# Design review: a minibinder for a Rothia terrae MGMT family protein

The target is an MGMT family protein from Rothia terrae, or possibly one domain of it.

Target sequence: MDEERVEQVLQVVEQIPPGRVAIYGDIAAVVGESPRWVGRVMAEYGSNVAWWRVVNVKGQIPGHDISAKERWKAEKMLDEEGKLEMRRVRLALSNLNKPCEILGNKTL

The starting design is an 87-residue minibinder: SILEAFKKFLEFLKENMSTEEGIKKAIEILKEVLKEPLTPEEVMELRKENPLARIVFLYMNGGIFDKTGKIKITVNEEKLLKKLKKQ

Co-folded model of the target and the binder:
Amino acid sequence: MDEERVEQVLQVVEQIPPGRVAIYGDIAAVVGESPRWVGRVMAEYGSNVAWWRVVNVKGQIPGHDISAKERWKAEKMLDEEGKLEMRRVRLALSNLNKPCEILGNKTL
Amino acid sequence: SILEAFKKFLEFLKENMSTEEGIKKAIEILKEVLKEPLTPEEVMELRKENPLARIVFLYMNGGIFDKTGKIKITVNEEKLLKKLKKQ
């Protein structure tokens, strides 16, 4: 997996504030990758970021919804039925920006 | 704590990364620190404040979606060494 392409995805995920989520497809559009690629990055590197803030269009993280629900509840993102309130919490694509610098010299 | 041990590792790496031997020693320290995982919050904080952390974490496989349902952290030592030598 290309680490510079991975870092682009992770830096976009870092832009998602607490209490908000983004869908895989919007992150993919911002970095110029497929939603499938973004999903693979989350599967392999998700522990490095707020992985519970990246969901599919249904507000799910397949295979990990139970683990994510504690985080969603803590960030007050659930509706009265205990599901992600997507209309309120989904971050618009326009709020995500492609990173300008990925893995530059960071010894400063 | 695990966070403090990781911060000490990053300081050691910064001070010793001018040589391959220093980097190799740092990687051995990293493997000892990683016997217990950092939380995503701790990782995000380190990534925000320390450019070396951004590099190190890219060579640590700590995904939430492994096929066993367990979080397993491993270090790709060879790739990390090569990347750090280029810094």

It meets the target mainly through helices 3 and 4 and the following loop. Binder R47 and R54 form salt bridges with target E7 and E14, binder K79 with target E3, and binder E41 with target R71. Binder P40, V43 and M44 rest against the target's N48–W52 stretch, while binder L58 and Y59 lie by target E3. The binder's backbone hydrogen-bonds to target N48 at F57 and to target S47 at G62, and binder I64 and F65 reach toward target W51 and H64.

All structures and binding effects described here are computed, not measured. Each mutant is made from the best design so far and compared with it, and every substitution is in the binder.

## R47L and R54M

Together, R47L and R54M are predicted to be severely damaging. Both arginines pair with target E7 and E14 in the starting design, and the mutant has no reliable placement on the target. Leucine and methionine offer those carboxylates neither charge nor hydrogen bonds, a likely explanation, though the loss cannot be divided between them. The starting design stays.

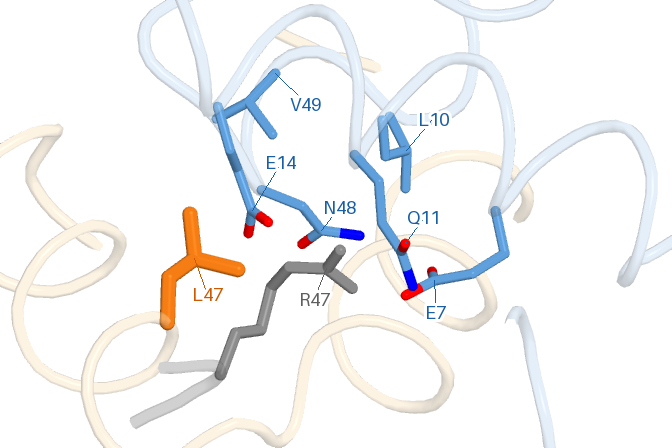
R47L, overlaid on the earlier design's pose near target E7, L10 and E14, with the old side chain gray, the new one orange and target residues blue. Only one of the repeated predictions is pictured each time, with dashes for its possible hydrogen bonds; the text follows the consensus of the predictions, so the two can differ.

## F57K

With F57K, the modelled interaction gets much weaker. Binder F57, in helix 4, hydrogen-bonds to target N48 through its backbone. Lysine has the same backbone, yet no convincing complex emerges. The ring may support the local structure in a way that a flexible, charged chain cannot.

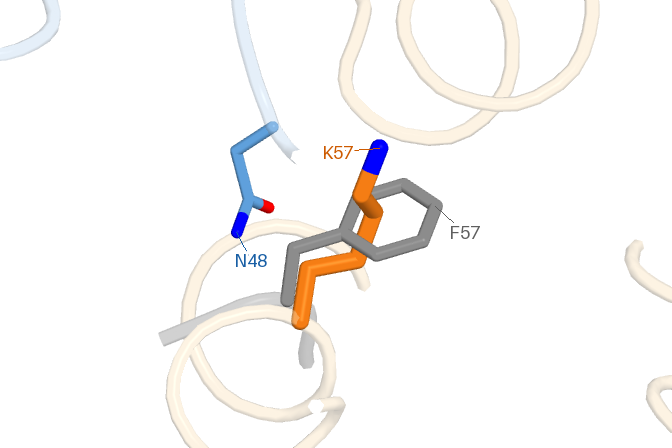
F57K beside target N48.

## M60V

M60V is predicted to improve binding. In the loop after helix 4, methionine only grazes target N48, whereas valine makes a backbone hydrogen bond to it. Binder P40 also gains contact with target S47, and binder N61 with target E44. The β-branched side chain may help by favoring a suitable loop shape. M60V is carried forward.

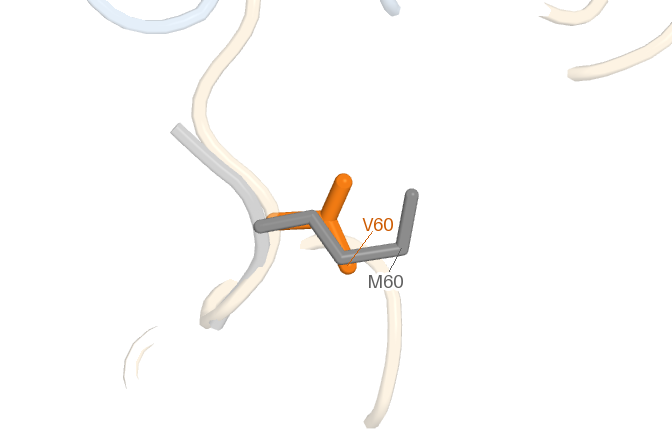
M60V, with no target residue near enough to be drawn.

## M44A

Shortening M44 to alanine is predicted to diminish binding. The methionine reaches from helix 3 to target V49 and A50, while alanine only brushes target N48. Backbone hydrogen bonds from binder L58 to target Y45 and from binder G63 to target E44 also disappear, as does binder F65's contact with target H64. Filling this nonpolar patch probably helps seat the rest of the interface, and methionine is retained.

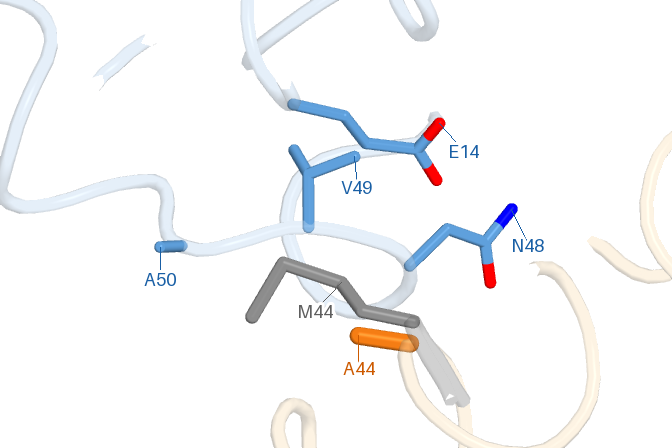
M44A near target N48, V49 and A50.

## R54Y and F65M

The mutant combining R54Y and F65M is predicted to impair binding sharply. In the best design so far, binder R54 is only lightly in touch with target E7 and Q11, and binder F65 lies against target H64 and S67. The mutant cannot be placed with confidence. Losing a charge near the acidic helix or a ring in the loop could be responsible, and neither substitution is kept.

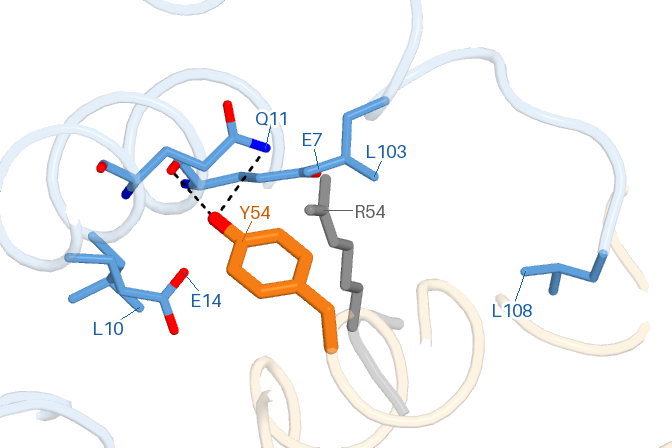
R54Y among target E7, L10, Q11 and E14.

## F57L

F57L makes the modelled interaction weaker. Leucine keeps the backbone hydrogen bond to target N48 but loses the ring's packing there, and binder N61 leaves target E44 and Y45. New contacts from binder I64 to target H64 and from binder F65 to target I61 do not compensate. Hydrophobicity alone seems insufficient at position 57, so phenylalanine stays.

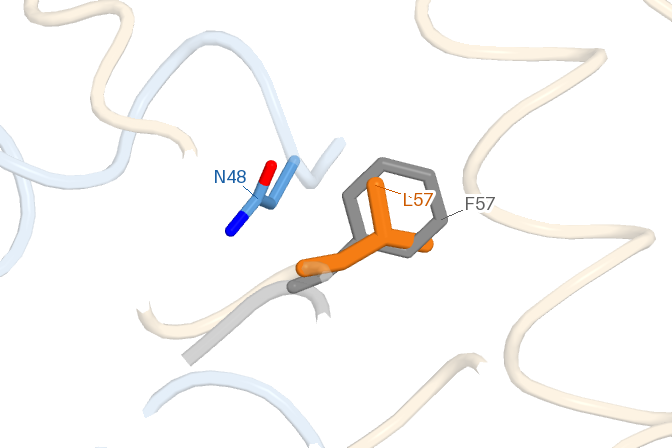
F57L beside target N48.

## V75I

V75I is predicted to be advantageous. Neither side chain at this loop position touches the target consistently, so the effect is presumably indirect. Binder N61 trades packing against target E44 for a hydrogen bond to its backbone. Binder G62 gains a backbone bond with target G46, while binder G63 loses one with target E44. The extra carbon may adjust how the binder supports this segment. V75I joins M60V in the best design so far.

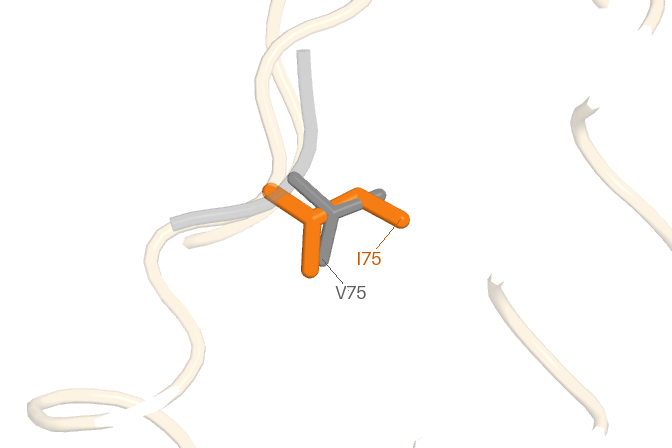
V75I, with no target residue close enough to appear.

## V43L

V43L is predicted to diminish binding greatly. Valine in helix 3 sits against target N48, but the longer leucine only skims target S47 and N48. Binder P40 loses target S47, and binder L58 loses target E7 and Y45. New contacts appear, including binder K48 with target E14 and binder L52 with target L108, suggesting that leucine's shape pushes the binder into a poorer fit. Valine remains.

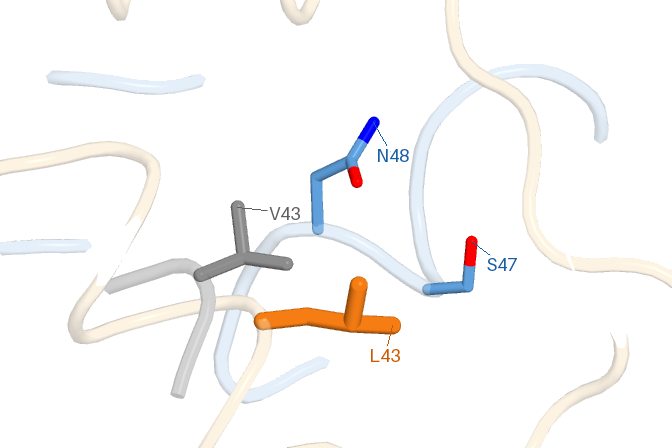
V43L next to target S47 and N48.

## R47S

The modelled interaction becomes far weaker with R47S. The salt bridges from helix 3 to target E7 and E14 give way to a complex with no dependable arrangement. Serine is polar, but short and uncharged. This single substitution supports the inference that position 47 needs reach and positive charge, consistent with the earlier mutant containing R47L.

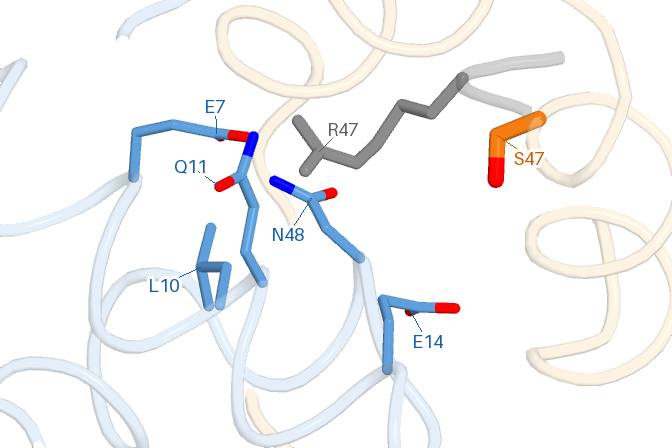
R47S facing target E7, L10 and E14.

## N61L

N61L is predicted to be tolerated, with about the same result as the best design so far. Asparagine hydrogen-bonds to the backbone of target E44 and rests on target Y45, while leucine makes no lasting contact. The binder shifts: its P40 moves from target S47 to target R71, its L58 loses target E7 and Y45, and its R47 and K48 gain target N48 and E14, respectively. These exchanges may roughly cancel, and the substitution is not adopted.

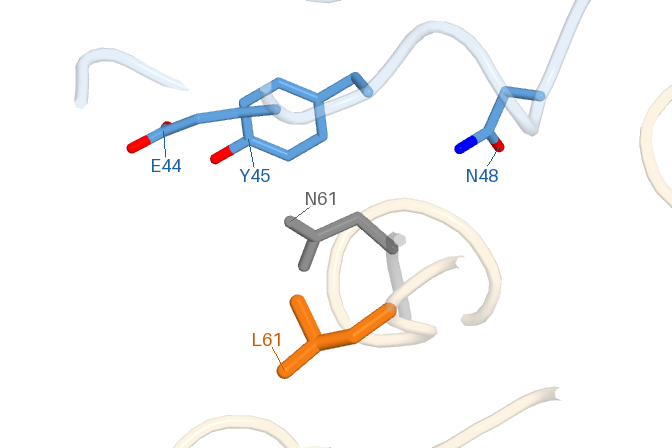
N61L near target E44, Y45 and N48.

## K79E

Reversing a charge in helix 5 with K79E is predicted to impair binding. The salt bridge to target E3 disappears, along with binder L58's contact there. Binder Y59 gains a hydrogen bond to target E3 and binder L52 reaches target L108, without making up the loss. Two neighboring carboxylates would be expected to repel, so the preference for lysine makes chemical sense.

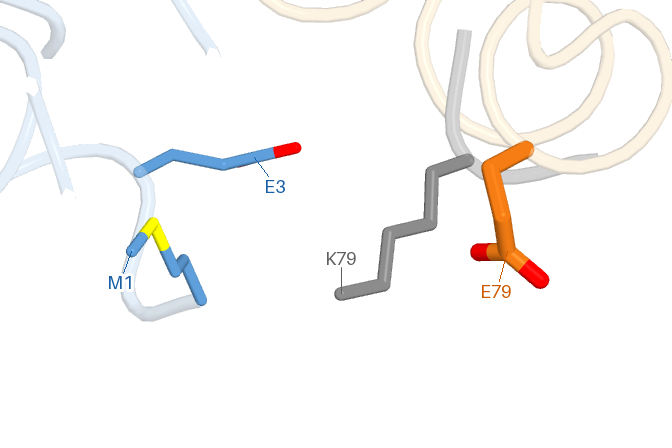
K79E near target M1 and E3.

## N61S and I64W

The pair N61S and I64W leaves predicted binding essentially unchanged. Serine touches target E44 and Y45 but lacks asparagine's hydrogen bond. Where isoleucine meets target W51, tryptophan spreads across target M42, A43, W51, I61 and H64. There appears to be room for a large ring, but the broader contact brings no net gain in this combination. The separate effects are unknown, and neither is carried forward.

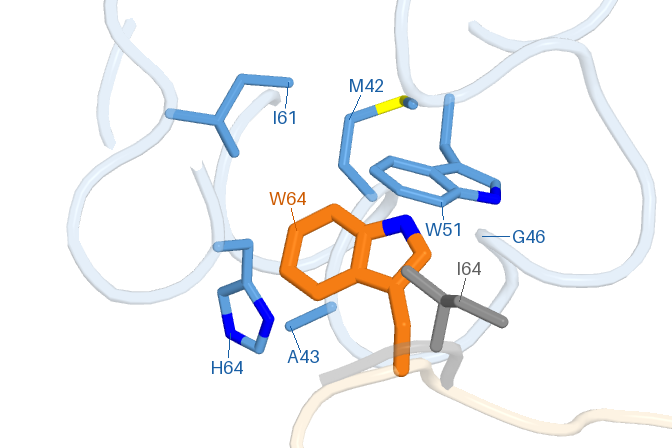
I64W among target M42, A43, W51, I61 and H64.

## F57L with V75I present

F57L, now in a design containing V75I, is again predicted to be damaging. The backbone hydrogen bond to target N48 survives, but binder N61 loses its bond to the backbone of target E44. Both leucine mutants disturb N61, which suggests that the phenyl ring helps position the neighboring loop.

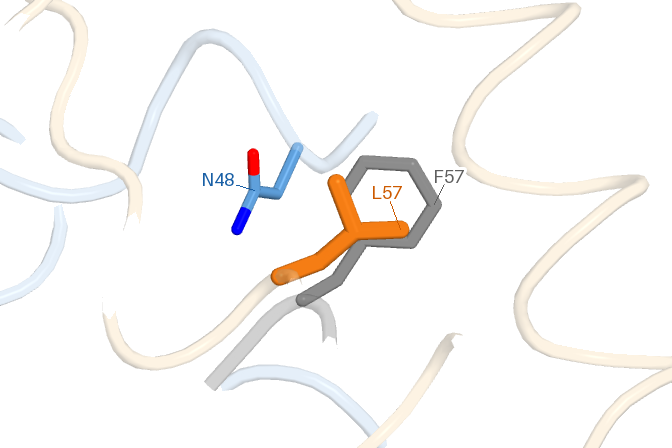
F57L and the nearby target N48.

## I71V

I71V is predicted to boost binding. Isoleucine at this loop position only grazes target S47, and the smaller valine has no persistent target contact. The contacts do not explain the gain. I71V is kept alongside M60V and V75I.

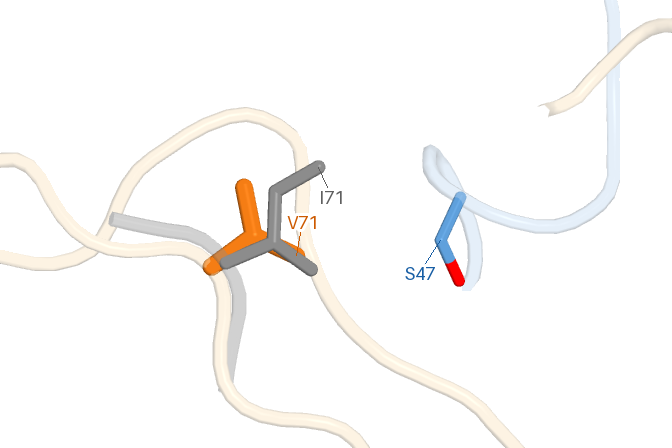
I71V near target S47.

## R54E

R54E is predicted to be highly damaging. In the best design so far, this helix 4 arginine forms salt bridges with target E7 and E14; with glutamate, no credible bound arrangement is found. Placing another negative charge beside those carboxylates probably turns attraction into repulsion. The substitution is dropped.

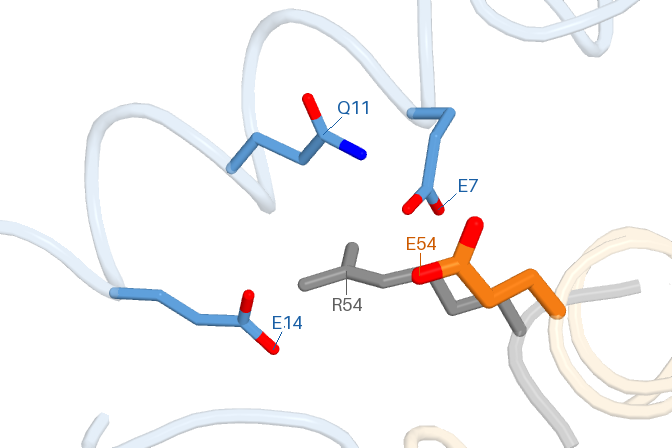
R54E facing target E7, Q11 and E14.

## M44Y and F57Y

With M44Y and F57Y together, the modelled interaction gets much weaker. Binder Y44 leaves methionine's patch at target V49 and A50, instead lying against target E14 and hydrogen-bonding to its backbone. Binder Y57 keeps phenylalanine's contacts with target N48, while binder N61 loses its bond to target E44. The vacated patch echoes M44A and is a plausible cause, but the added hydroxyl at position 57 may also contribute. Neither tyrosine is kept.

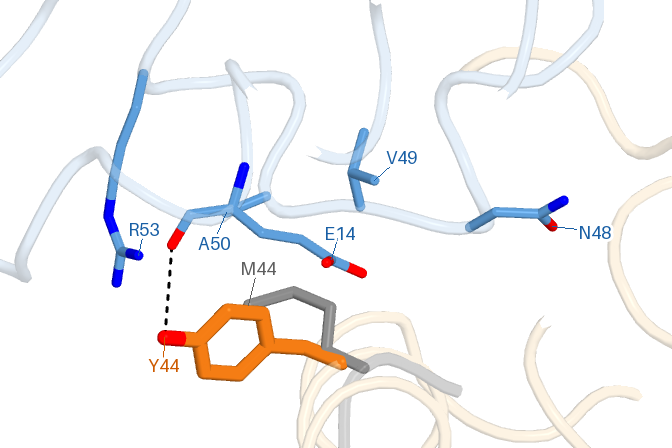
M44Y near target E14, N48, V49 and A50.

## R54K and N61H

Combining R54K with N61H is predicted to improve binding. Lysine retains a positive charge but only brushes target E7 and Q11, giving up arginine's salt bridges to target E7 and E14. Histidine preserves asparagine's bond to the backbone of target E44 and its contact with target Y45, and adds a hydrogen bond to that tyrosine. A polar ring plausibly suits this site, although the gain cannot be assigned to either substitution alone. Both are carried forward.

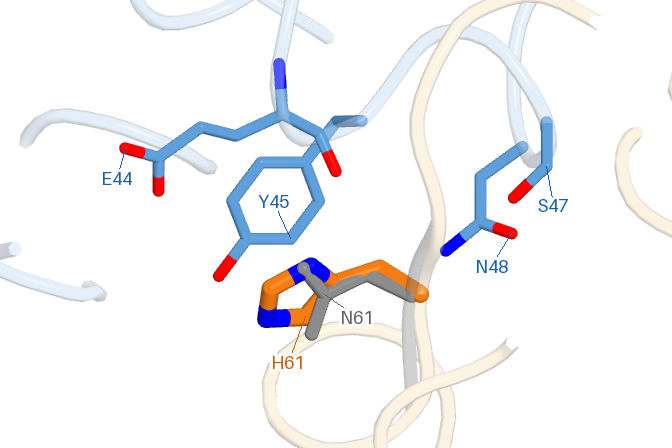
N61H beside target E44, Y45, S47 and N48.

## I64V

I64V is predicted to diminish binding. Valine still touches target W51 and H64, as isoleucine does. Elsewhere, binder G62 gains a backbone bond with target E44 and binder R47 loses contact with target L10. The smaller side chain may fill the site less well, though the contacts say little about why. Isoleucine stays.

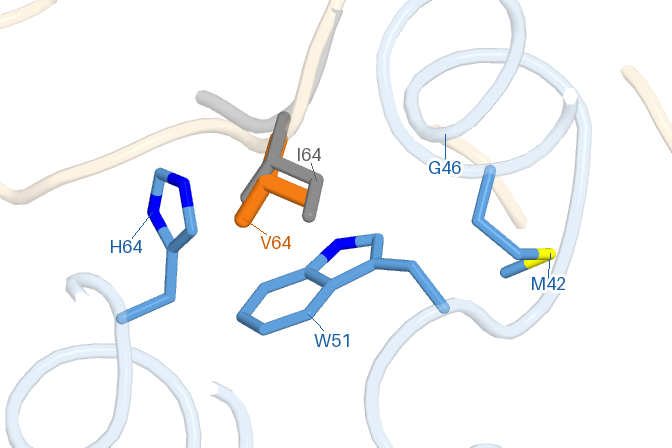
I64V near target M42, G46, W51 and H64.

## The final design

The overall best design carries R54K, M60V, N61H, I71V and V75I. It is predicted to bind far better than the starting design, and its interface is modelled with confidence.

Final sequence: SILEAFKKFLEFLKENMSTEEGIKKAIEILKEVLKEPLTPEEVMELRKENPLAKIVFLYVHGGIFDKTGKVKITINEEKLLKKLKKQ

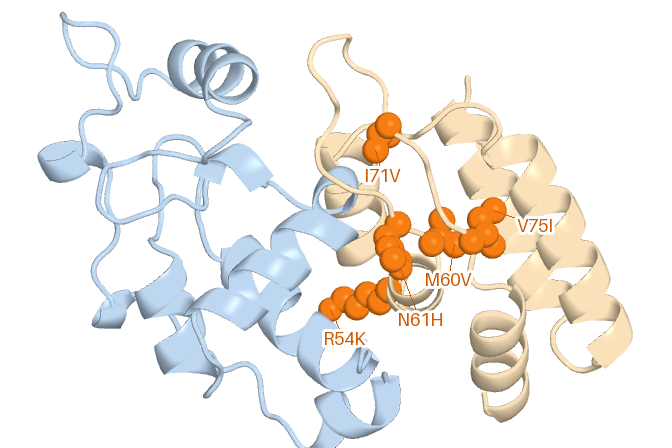
The final complex, with the target pale blue, the binder pale orange and the side chains that differ from the start shown as orange spheres.

## What this target wants from a binder

The predictions favor positive charge along the target's acidic first helix, with binder R47 bridging target E7 and E14 and binder K79 pairing with target E3. Position 54 appears to suit arginine or, alongside H61, lysine, and need not hold a salt bridge. Acidic residues at 54 or 79 and loss of the arginine at 47 are best avoided.

Around target N48, V49 and A50, the models favor closely fitted nonpolar side chains on the binder: compact V43, long and flexible M44, and aromatic F57. Leucine at 43, alanine at 44, and leucine or lysine at 57 are all predicted to impair binding, as is the pair of tyrosines at 44 and 57.

The binder's V60–G63 loop meets target E44–N48 largely through backbone hydrogen bonds. The predictions favor valine at 60 and, together with K54, histidine at 61, though that position tolerates other residues. Binder position 64 seems to need at least isoleucine's bulk against target W51 and H64. Binder V71 and I75 are favored without steady target contact, so small changes behind the interface are also worth exploring.